# Reading a minibinder's interface with a MarR family regulator

The starting design is an 83-residue helical minibinder that rests against a mostly helical patch of its target, a bacterial MarR family EPS-associated transcriptional regulator.

Target sequence: MDPSLENLDEVQFQLLRLIDISPEITQRELAHQTGVSLGKVNYLLKALVEKGFIKARNFRNSRSKWSYLYALTPSGIEHRARMTYEFLKRKNREFNALRAEIAELEAEAQQFQVEPEELAKSHQILVLSKARN

Starting binder sequence: MEFTEEEILELAKEALRRLAASTEDEELRAAIERMLGENAGELILFAKLVLRKYIPGDDEEGRFYRKVYEKVSEAAEELERRR

Computed backbone of the complex, before any changes:
Amino acid sequence: MDPSLENLDEVQFQLLRLIDISPEITQRELAHQTGVSLGKVNYLLKALVEKGFIKARNFRNSRSKWSYLYALTPSGIEHRARMTYEFLKRKNREFNALRAEIAELEAEAQQFQVEPEELAKSHQILVLSKARN
Amino acid sequence: MEFTEEEILELAKEALRRLAASTEDEELRAAIERMLGENAGELILFAKLVLRKYIPGDDEEGRFYRKVYEKVSEAAEELERRR
Repeated sequence: MDPSLENLDEVQFQLLRLIDISPEITQRELAHQTGVSLGKVNYLLKALVEKGFIKARNFRNSRSKWSYLYALTPSGIEHRARMTYEFLKRKNREFNALRAEIAELEAEAQQFQVEPEELAKSHQILVLSKARN
Repeated sequence: MEFTEEEILELAKEALRRLAASTEDEELRAAIERMLGENAGELILFAKLVLRKYIPGDDEEGRFYRKVYEKVSEAAEELERRR
């Protein structure tokens, strides 16, 4: 998968997550935490508003300083839950693939015997186990 | 008393059904109805997010929702900890 395309989806996911967790977060703070430009954040937030996943509300604090408050709509919460689950499924598949590769390498290493470093680590573990008894 | 994963899922569904029945927010009701038909993982994540935002009050009903929120949050965190 193209890293730049995956990075864009990940930035959108991060924006939804950050808005949900930090209801008063500014666009500048979003840019800082996601690592993309303020212009990109503004563009992505506008797209999320157009999709109906967030609402932007003007908020004037006690010092008459204007802030934009973003809130996930119910559809936005639904979308975030689906994105989170799909992301976790992908990570789990990647983890299982890595585990399988490691298992193959471990089996191959077993045929050529354990390195002396591995024997030293095994002895160290045994020593720690006895000290805890 | 410990709750199994199935019991937590059923608690989440019950809390969401009650919220859908009581809310005046038609968009929230529709989102809940769609998510009740989804798999357990999506539902648990959705329930955590919704219950955090949409539980008003400190009466006995609110206490039920907060207890469900606590259990759902534990289940959601375990999903996320698997990487």

The binder's second helix lies against target P74, S75 and E78, and the loop after it reaches target R82 and Y85. Its third helix runs along the target stretch from I77 to Y85 and also meets target D20. Near the binder's C-terminus, its E80 touches target L88 and its R82 hydrogen-bonds to target N92.

Nothing here is measured in a lab: all structures and outcomes come from computation. Each candidate carries one binder mutation and is compared with the template, meaning the best design so far.

## 1. R to Y at position 52

Binder R52, in the third helix, forms a salt bridge with target D20, hydrogen-bonds to its backbone and sits near the like charge of target R80. Is the tyrosine candidate a poorer binder than the template?

Prediction: No, an equivalent binder. Y52 makes no steady target contact, which suggests that the arginine's attraction and repulsion add up to little. The template stays.

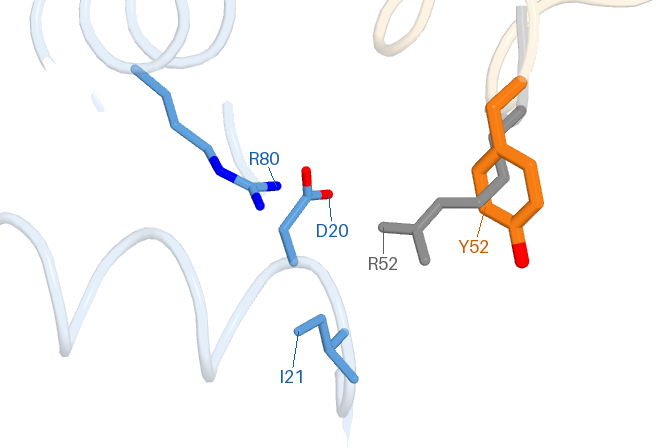
R to Y at binder position 52 near target D20, I21 and R80, with the old side chain gray, the new one orange and target residues blue. Here and below, any dashes link polar atoms that lie close in one sampled model; some don't hold up in repeat predictions, and the text doesn't count them.

## 2. E to K at position 38

Binder E38, in the loop after the second helix, lies against target R82 and forms a salt bridge with it. True or false: with lysine here, the binder no longer binds as well as the template?

Prediction: False; it binds just as well. K38 puts a positive charge near target R82, and binder M35 now touches that arginine. Since reversing the charge is tolerated, this salt bridge appears dispensable. The template is unchanged.

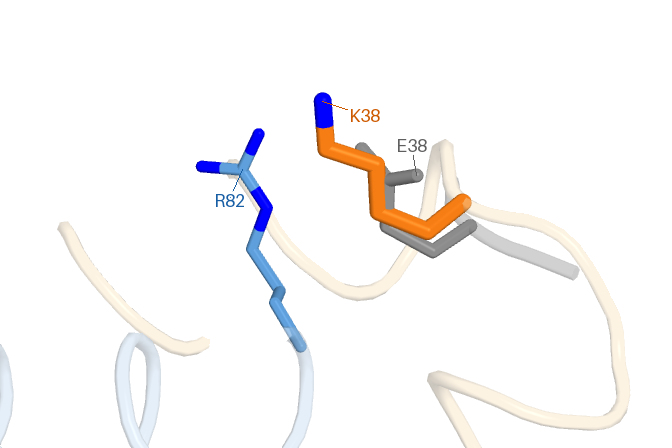
E to K at binder position 38, beside target R82.

## 3. R to K at position 34

Binder R34, in the second helix, rests on target E78 and pairs with its charge. Would lysine here count as an affinity-maturing mutation?

Prediction: No, it erodes affinity. K34 keeps both the packing and the salt bridge, so the contacts alone do not explain the loss. Arginine's broad, flat guanidinium group may engage this spot better than lysine's single amine. The template keeps R34.

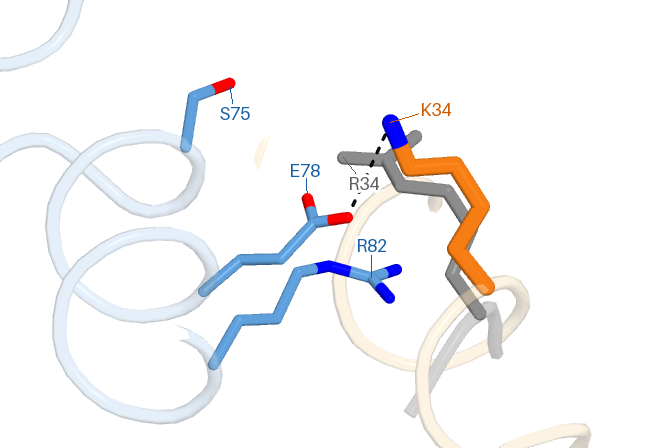
R to K at binder position 34, with target S75, E78 and R82.

## 4. E to T at position 42

Binder E42, early in the third helix, contacts target R82 and Y85, forms a salt bridge with R82 and lies near the like charge of target E86. What is the expected outcome with threonine?

Prediction: Probably unchanged binding. T42 sits against target A81 and R82, and binder E38 stops packing against R82. The new A81 contact and relief from repulsion may offset the lost salt bridge and Y85 contact. The mutation is not kept.

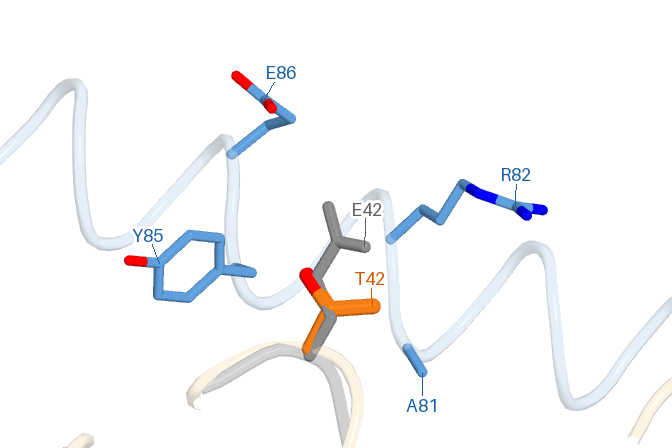
E to T at binder position 42, with target A81, R82, Y85 and E86.

## 5. E to A at position 38

Binder E38 still leans on target R82 from its loop, held by a salt bridge. Would a candidate with alanine here outcompete the template for the target?

Prediction: Yes, plausibly it would. A38 only grazes target R82, so no new contact explains the gain. Since lysine also removes the acid without helping, the benefit may come from having a small, uncharged side chain in this loop. This candidate becomes the template.

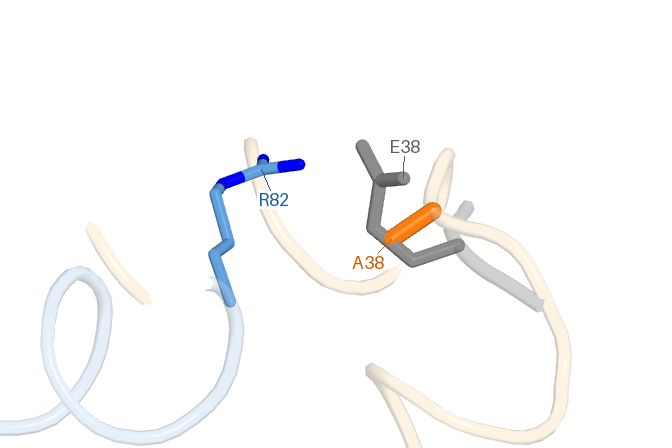
E to A at binder position 38, beside target R82.

## 6. F to V at position 46

Binder F46, in the third helix, presses against target I77 and E78. Does the valine candidate retain, exceed or fall short of the template's binding?

Prediction: It falls far short. The complex can no longer be modelled with confidence, so new contacts cannot be read. Valine probably cannot cover the surface that the ring covers, and its branched shape is also less suited to a helix. F46 stays.

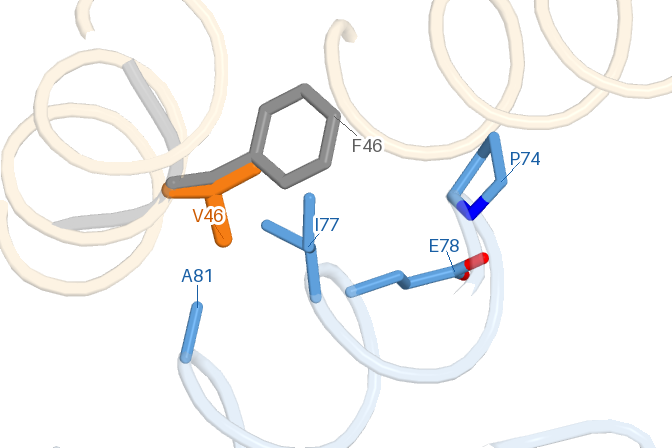
F to V at binder position 46, laid onto the template's pose, with target P74, I77, E78 and A81.

## 7. R to L at position 34

In the current template, binder R34 hydrogen-bonds to target S75, besides its packing and salt bridge with target E78. Is the leucine candidate a poorer binder?

Prediction: Yes, a much poorer one, with no reliable placement on the target. Leucine can form neither polar interaction. Taken with the milder loss for lysine, this suggests that positive charge matters here and that arginine presents it best. The template holds.

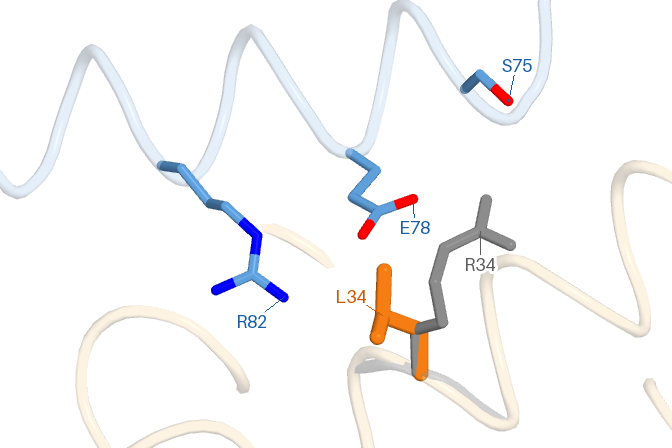
R to L at binder position 34, laid onto the template's pose, with target S75, E78 and R82.

## 8. L to M at position 49

Binder L49, in the third helix, nestles against target I77 and R80. True or false: with methionine here, the binder no longer binds as well as the template?

Prediction: False; it binds just as well. M49 keeps those neighbours and also reaches target A81. One medium-sized nonpolar side chain seems to stand in for another, and the added reach brings no clear benefit. The mutation is set aside.

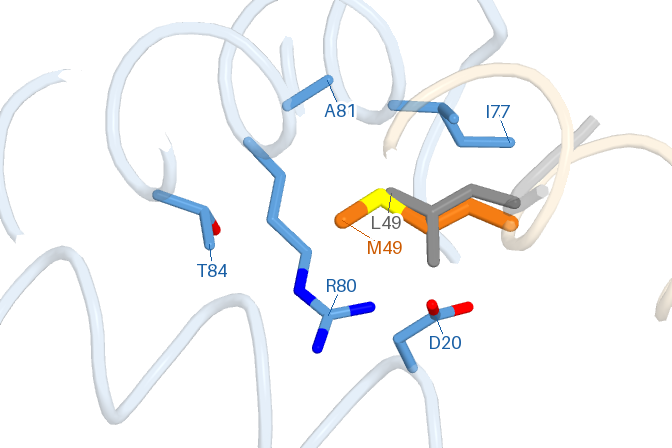
L to M at binder position 49, with target D20, I77, R80, A81 and T84.

## 9. L to F at position 49

Binder L49 again starts out touching target I77 and R80. Would phenylalanine here count as an affinity-maturing mutation?

Prediction: Yes, it matures affinity. F49 lies against target R80 and A81, giving up I77. Binder R52 now touches target I21, loses its salt bridge with target D20 and is no longer close to target R80.

Methionine also reaches A81 without a gain, so the likely advantage is the broad, rigid ring, which can lie along an arginine side chain. This candidate becomes the template, carrying both A38 and F49.

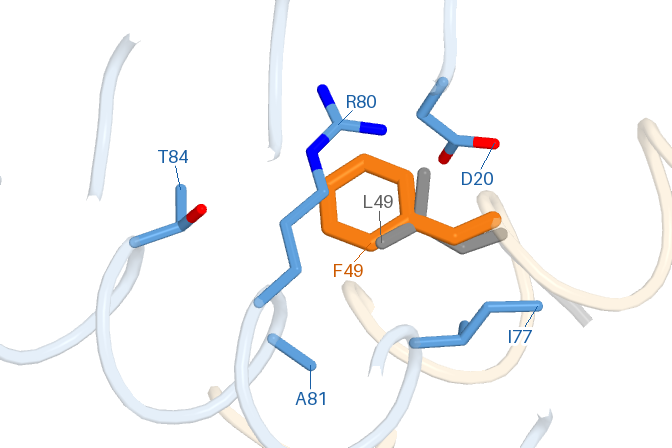
L to F at binder position 49, with target D20, I77, R80, A81 and T84.

## 10. L to A at position 79

Binder L79, in the fourth helix, only brushes target L88. What is the expected outcome with alanine?

Prediction: Probably unchanged binding. A79 has no lasting target contact. Elsewhere, binder R34 gains a hydrogen bond to target S75, and binder R52 leaves target I21. The leucine's glancing touch seems to contribute little. The template stays.

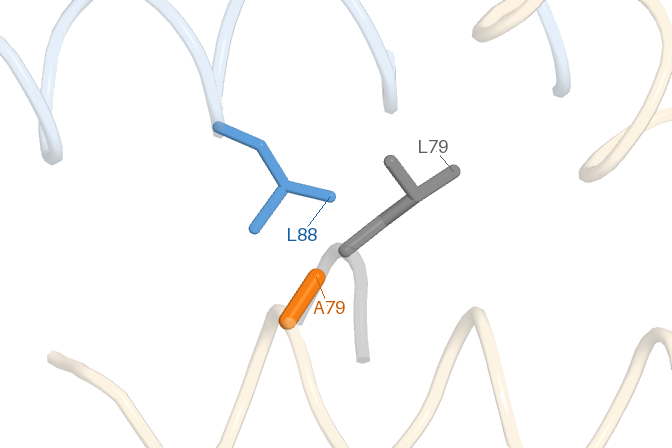
L to A at binder position 79, near target L88.

## 11. L to E at position 28

Binder L28, in the second helix, rests against target P74. Would a candidate with glutamate here outcompete the template?

Prediction: Plausibly not; they look evenly matched. E28 still touches target P74, perhaps through the nonpolar part of its side chain, so this contact does not seem to require leucine. The mutation is not carried forward.

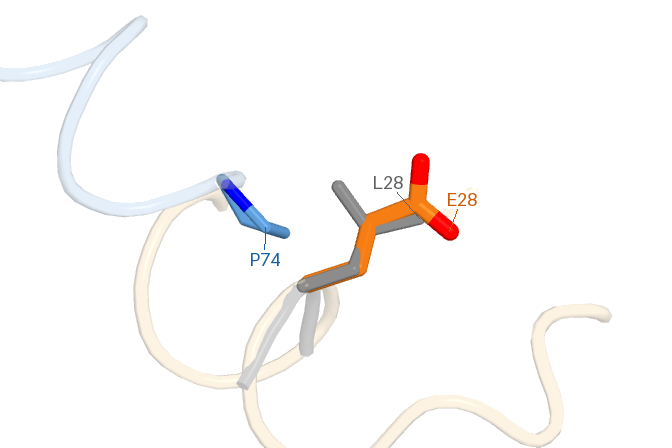
L to E at binder position 28, beside target P74.

## 12. F to T at position 49

Binder F49 covers target R80 and A81 from the third helix. Does the threonine candidate retain, exceed or fall short of the template's binding?

Prediction: It falls short. T49 hydrogen-bonds to target D20 and touches target I77, as binder V50 now does too. Binder R52 trades target I21 for its earlier salt bridge with D20. These additions apparently cannot replace the ring's cover of R80 and A81. F49 stays.

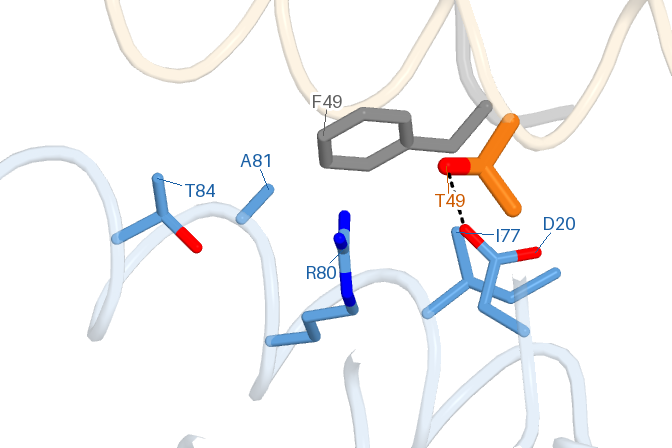
F to T at binder position 49, with target D20, I77, R80, A81 and T84.

## 13. F to Q at position 49

The template's F49 still has its ring against target R80 and A81. Is the glutamine candidate a poorer binder?

Prediction: Yes, a poorer binder. Q49 hydrogen-bonds to target D20 and R80 and lies against target D20 and I77. Binder R52 again leaves target I21 and pairs with D20. Polar groups must shed water to bond with each other, which may be why they gain less here than aromatic packing does. The template is unchanged.

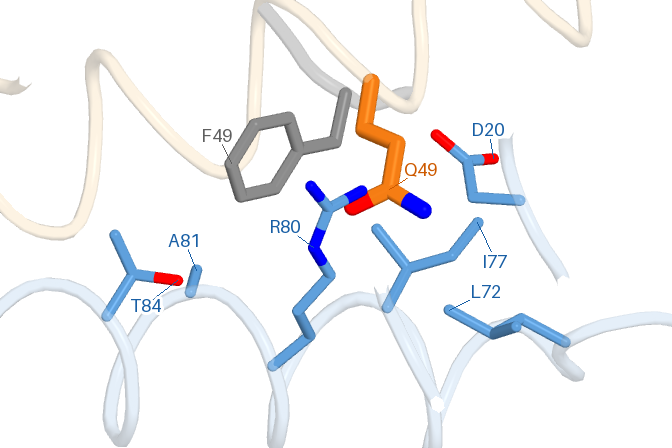
F to Q at binder position 49, with target D20, L72, I77, R80, A81 and T84.

## 14. E to G at position 27

Binder E27, in the second helix, touches target P74 and hydrogen-bonds to target S75. True or false: with glycine here, the binder no longer binds as well as the template?

Prediction: False; it binds just as well. G27 makes only faint contact with target P74, and the hydrogen bond is gone. Removing the whole side chain has no clear cost, suggesting that it bears little load. The template keeps E27.

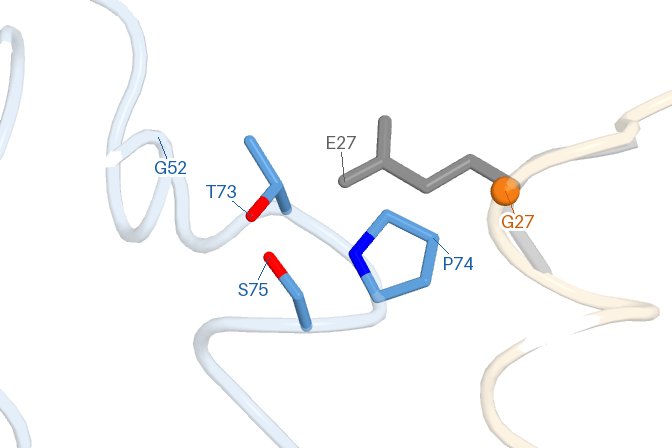
E to G at binder position 27, with target G52, T73, P74 and S75.

## 15. D to Y at position 25

Binder D25, in the loop before the second helix, skims target P74. Would tyrosine here count as an affinity-maturing mutation?

Prediction: No, affinity stays flat. Y25 settles against target P74, while binder R34 gains a hydrogen bond to target S75 and binder R52 loses target I21. Rings often pair well with proline, but this spot may be too peripheral for that to matter. The mutation is dropped.

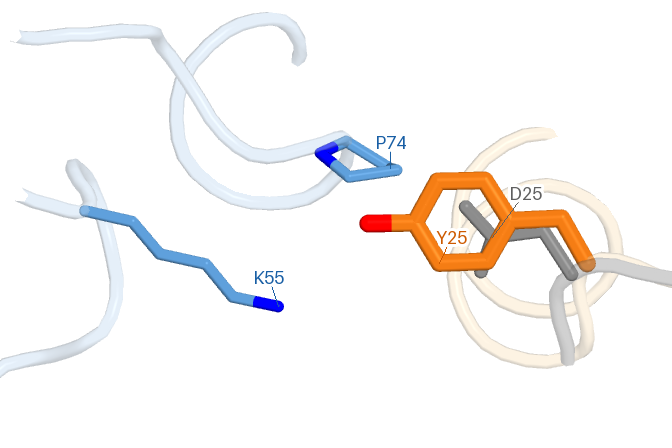
D to Y at binder position 25, with target K55 and P74.

## 16. E to D at position 42

Binder E42 lies against target R82 and Y85 and forms a salt bridge with R82. What is the expected outcome with aspartate?

Prediction: Probably diminished binding. D42 keeps its packing and salt bridge with target R82 but loses Y85, and binder R52 loses target I21.

Threonine also gives up Y85 and is tolerated, though on an earlier template, so that loss is not a full explanation. Aspartate may suffer because it lacks threonine's compensating contact with target A81. E42 stays.

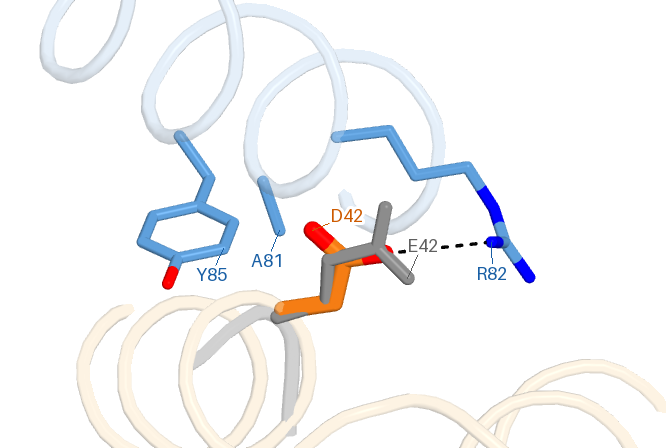
E to D at binder position 42, with target A81, R82 and Y85.

## 17. R to L at position 52

Binder R52 now hydrogen-bonds to the backbone of target D20 and touches target I21. Would a candidate with leucine here outcompete the template?

Prediction: Plausibly not; they look evenly matched. L52, like the earlier tyrosine, has no consistent contact with the target. Both results suggest that this position adds little to binding. The template holds.

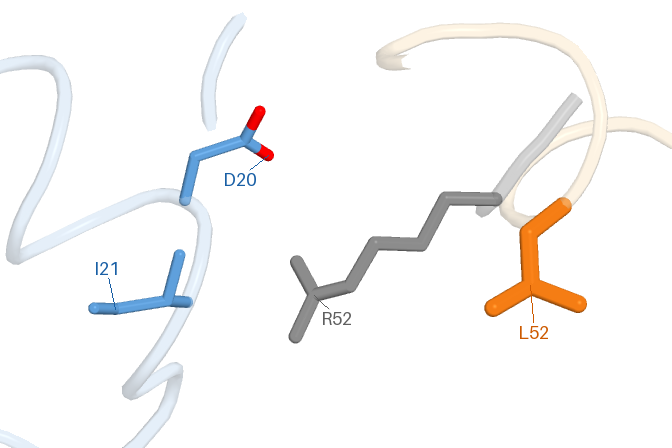
R to L at binder position 52, near target D20 and I21.

## 18. V to G at position 50

Binder V50, in the third helix, makes marginal contact with target I77. Does the glycine candidate retain, exceed or fall short of the template's binding?

Prediction: It retains it. G50 remains at the fringe of target I77. Binder E27 gains a hydrogen bond to the backbone of target S75, and binder R52 loses target I21. The valine probably buries too little target surface to be missed. The mutation is not kept.

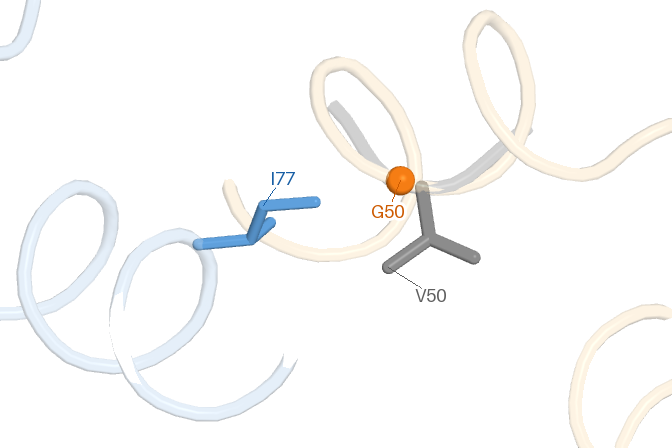
V to G at binder position 50, near target I77.

## 19. F to V at position 49

Binder F49 sits against target R80 and A81. Is the valine candidate a poorer binder than the template?

Prediction: Yes, a poorer binder. V49 and binder V50 both touch target I77, and binder R52 swaps target I21 for the salt bridge with target D20. Like threonine, valine reaches neither R80 nor A81, which suggests that this position needs size and shape as well as nonpolar character. F49 stays.

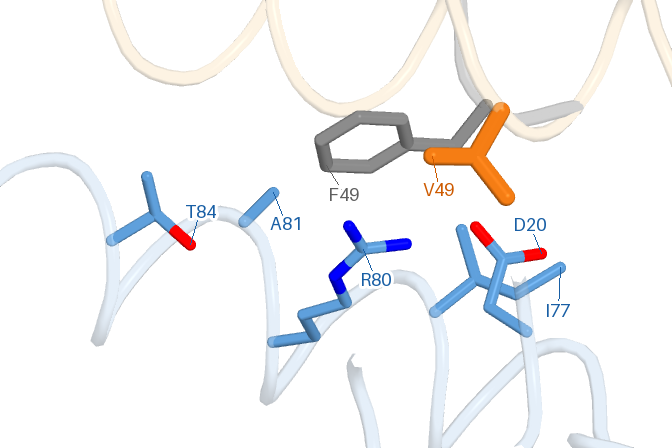
F to V at binder position 49, with target D20, I77, R80, A81 and T84.

## The resulting design

The best design overall is candidate 9, which carries E to A at position 38 and L to F at position 49. It is predicted to bind better than the starting design, and its interface is modelled with confidence.

Final binder sequence: MEFTEEEILELAKEALRRLAASTEDEELRAAIERMLGANAGELILFAKFVLRKYIPGDDEEGRFYRKVYEKVSEAAEELERRR

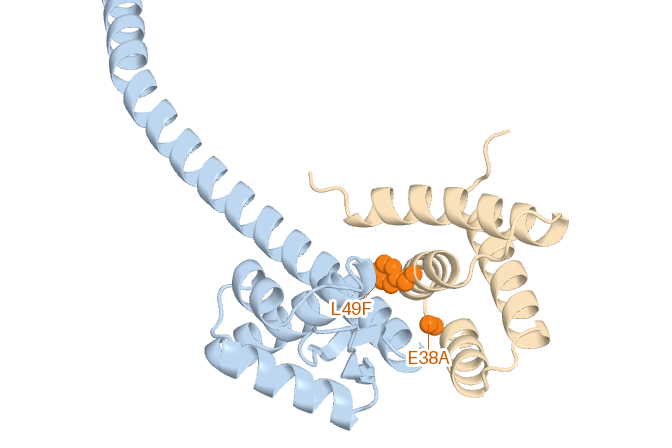
The whole final complex, with the target pale blue, the binder pale orange and the side chains that differ from the start as orange spheres.

## What this target wants from a binder

The predictions favor large aromatic side chains against the target helix that bears I77, E78, R80 and A81. Binder F46 covers I77, E78 and A81, while binder F49 covers R80 and A81. Beside them, the predictions favor arginine at binder position 34, facing target E78, and a small, uncharged alanine at position 38, near target R82. Position 42 accepts glutamate or, on the starting design, threonine.

Binder positions 25, 27, 28, 50, 52 and 79 tolerate the mutations tried, with no predicted gain. Binder A31, M35, N39, L45, K53 and E80 also touch the target but are never varied, so their needs remain open.

The predictions argue against shrinking F46, replacing R34 even with lysine, shortening E42 to aspartate, or exchanging F49 for a small or polar residue. On this surface they favor aromatic cover and a well-placed arginine over simply adding salt bridges and hydrogen bonds.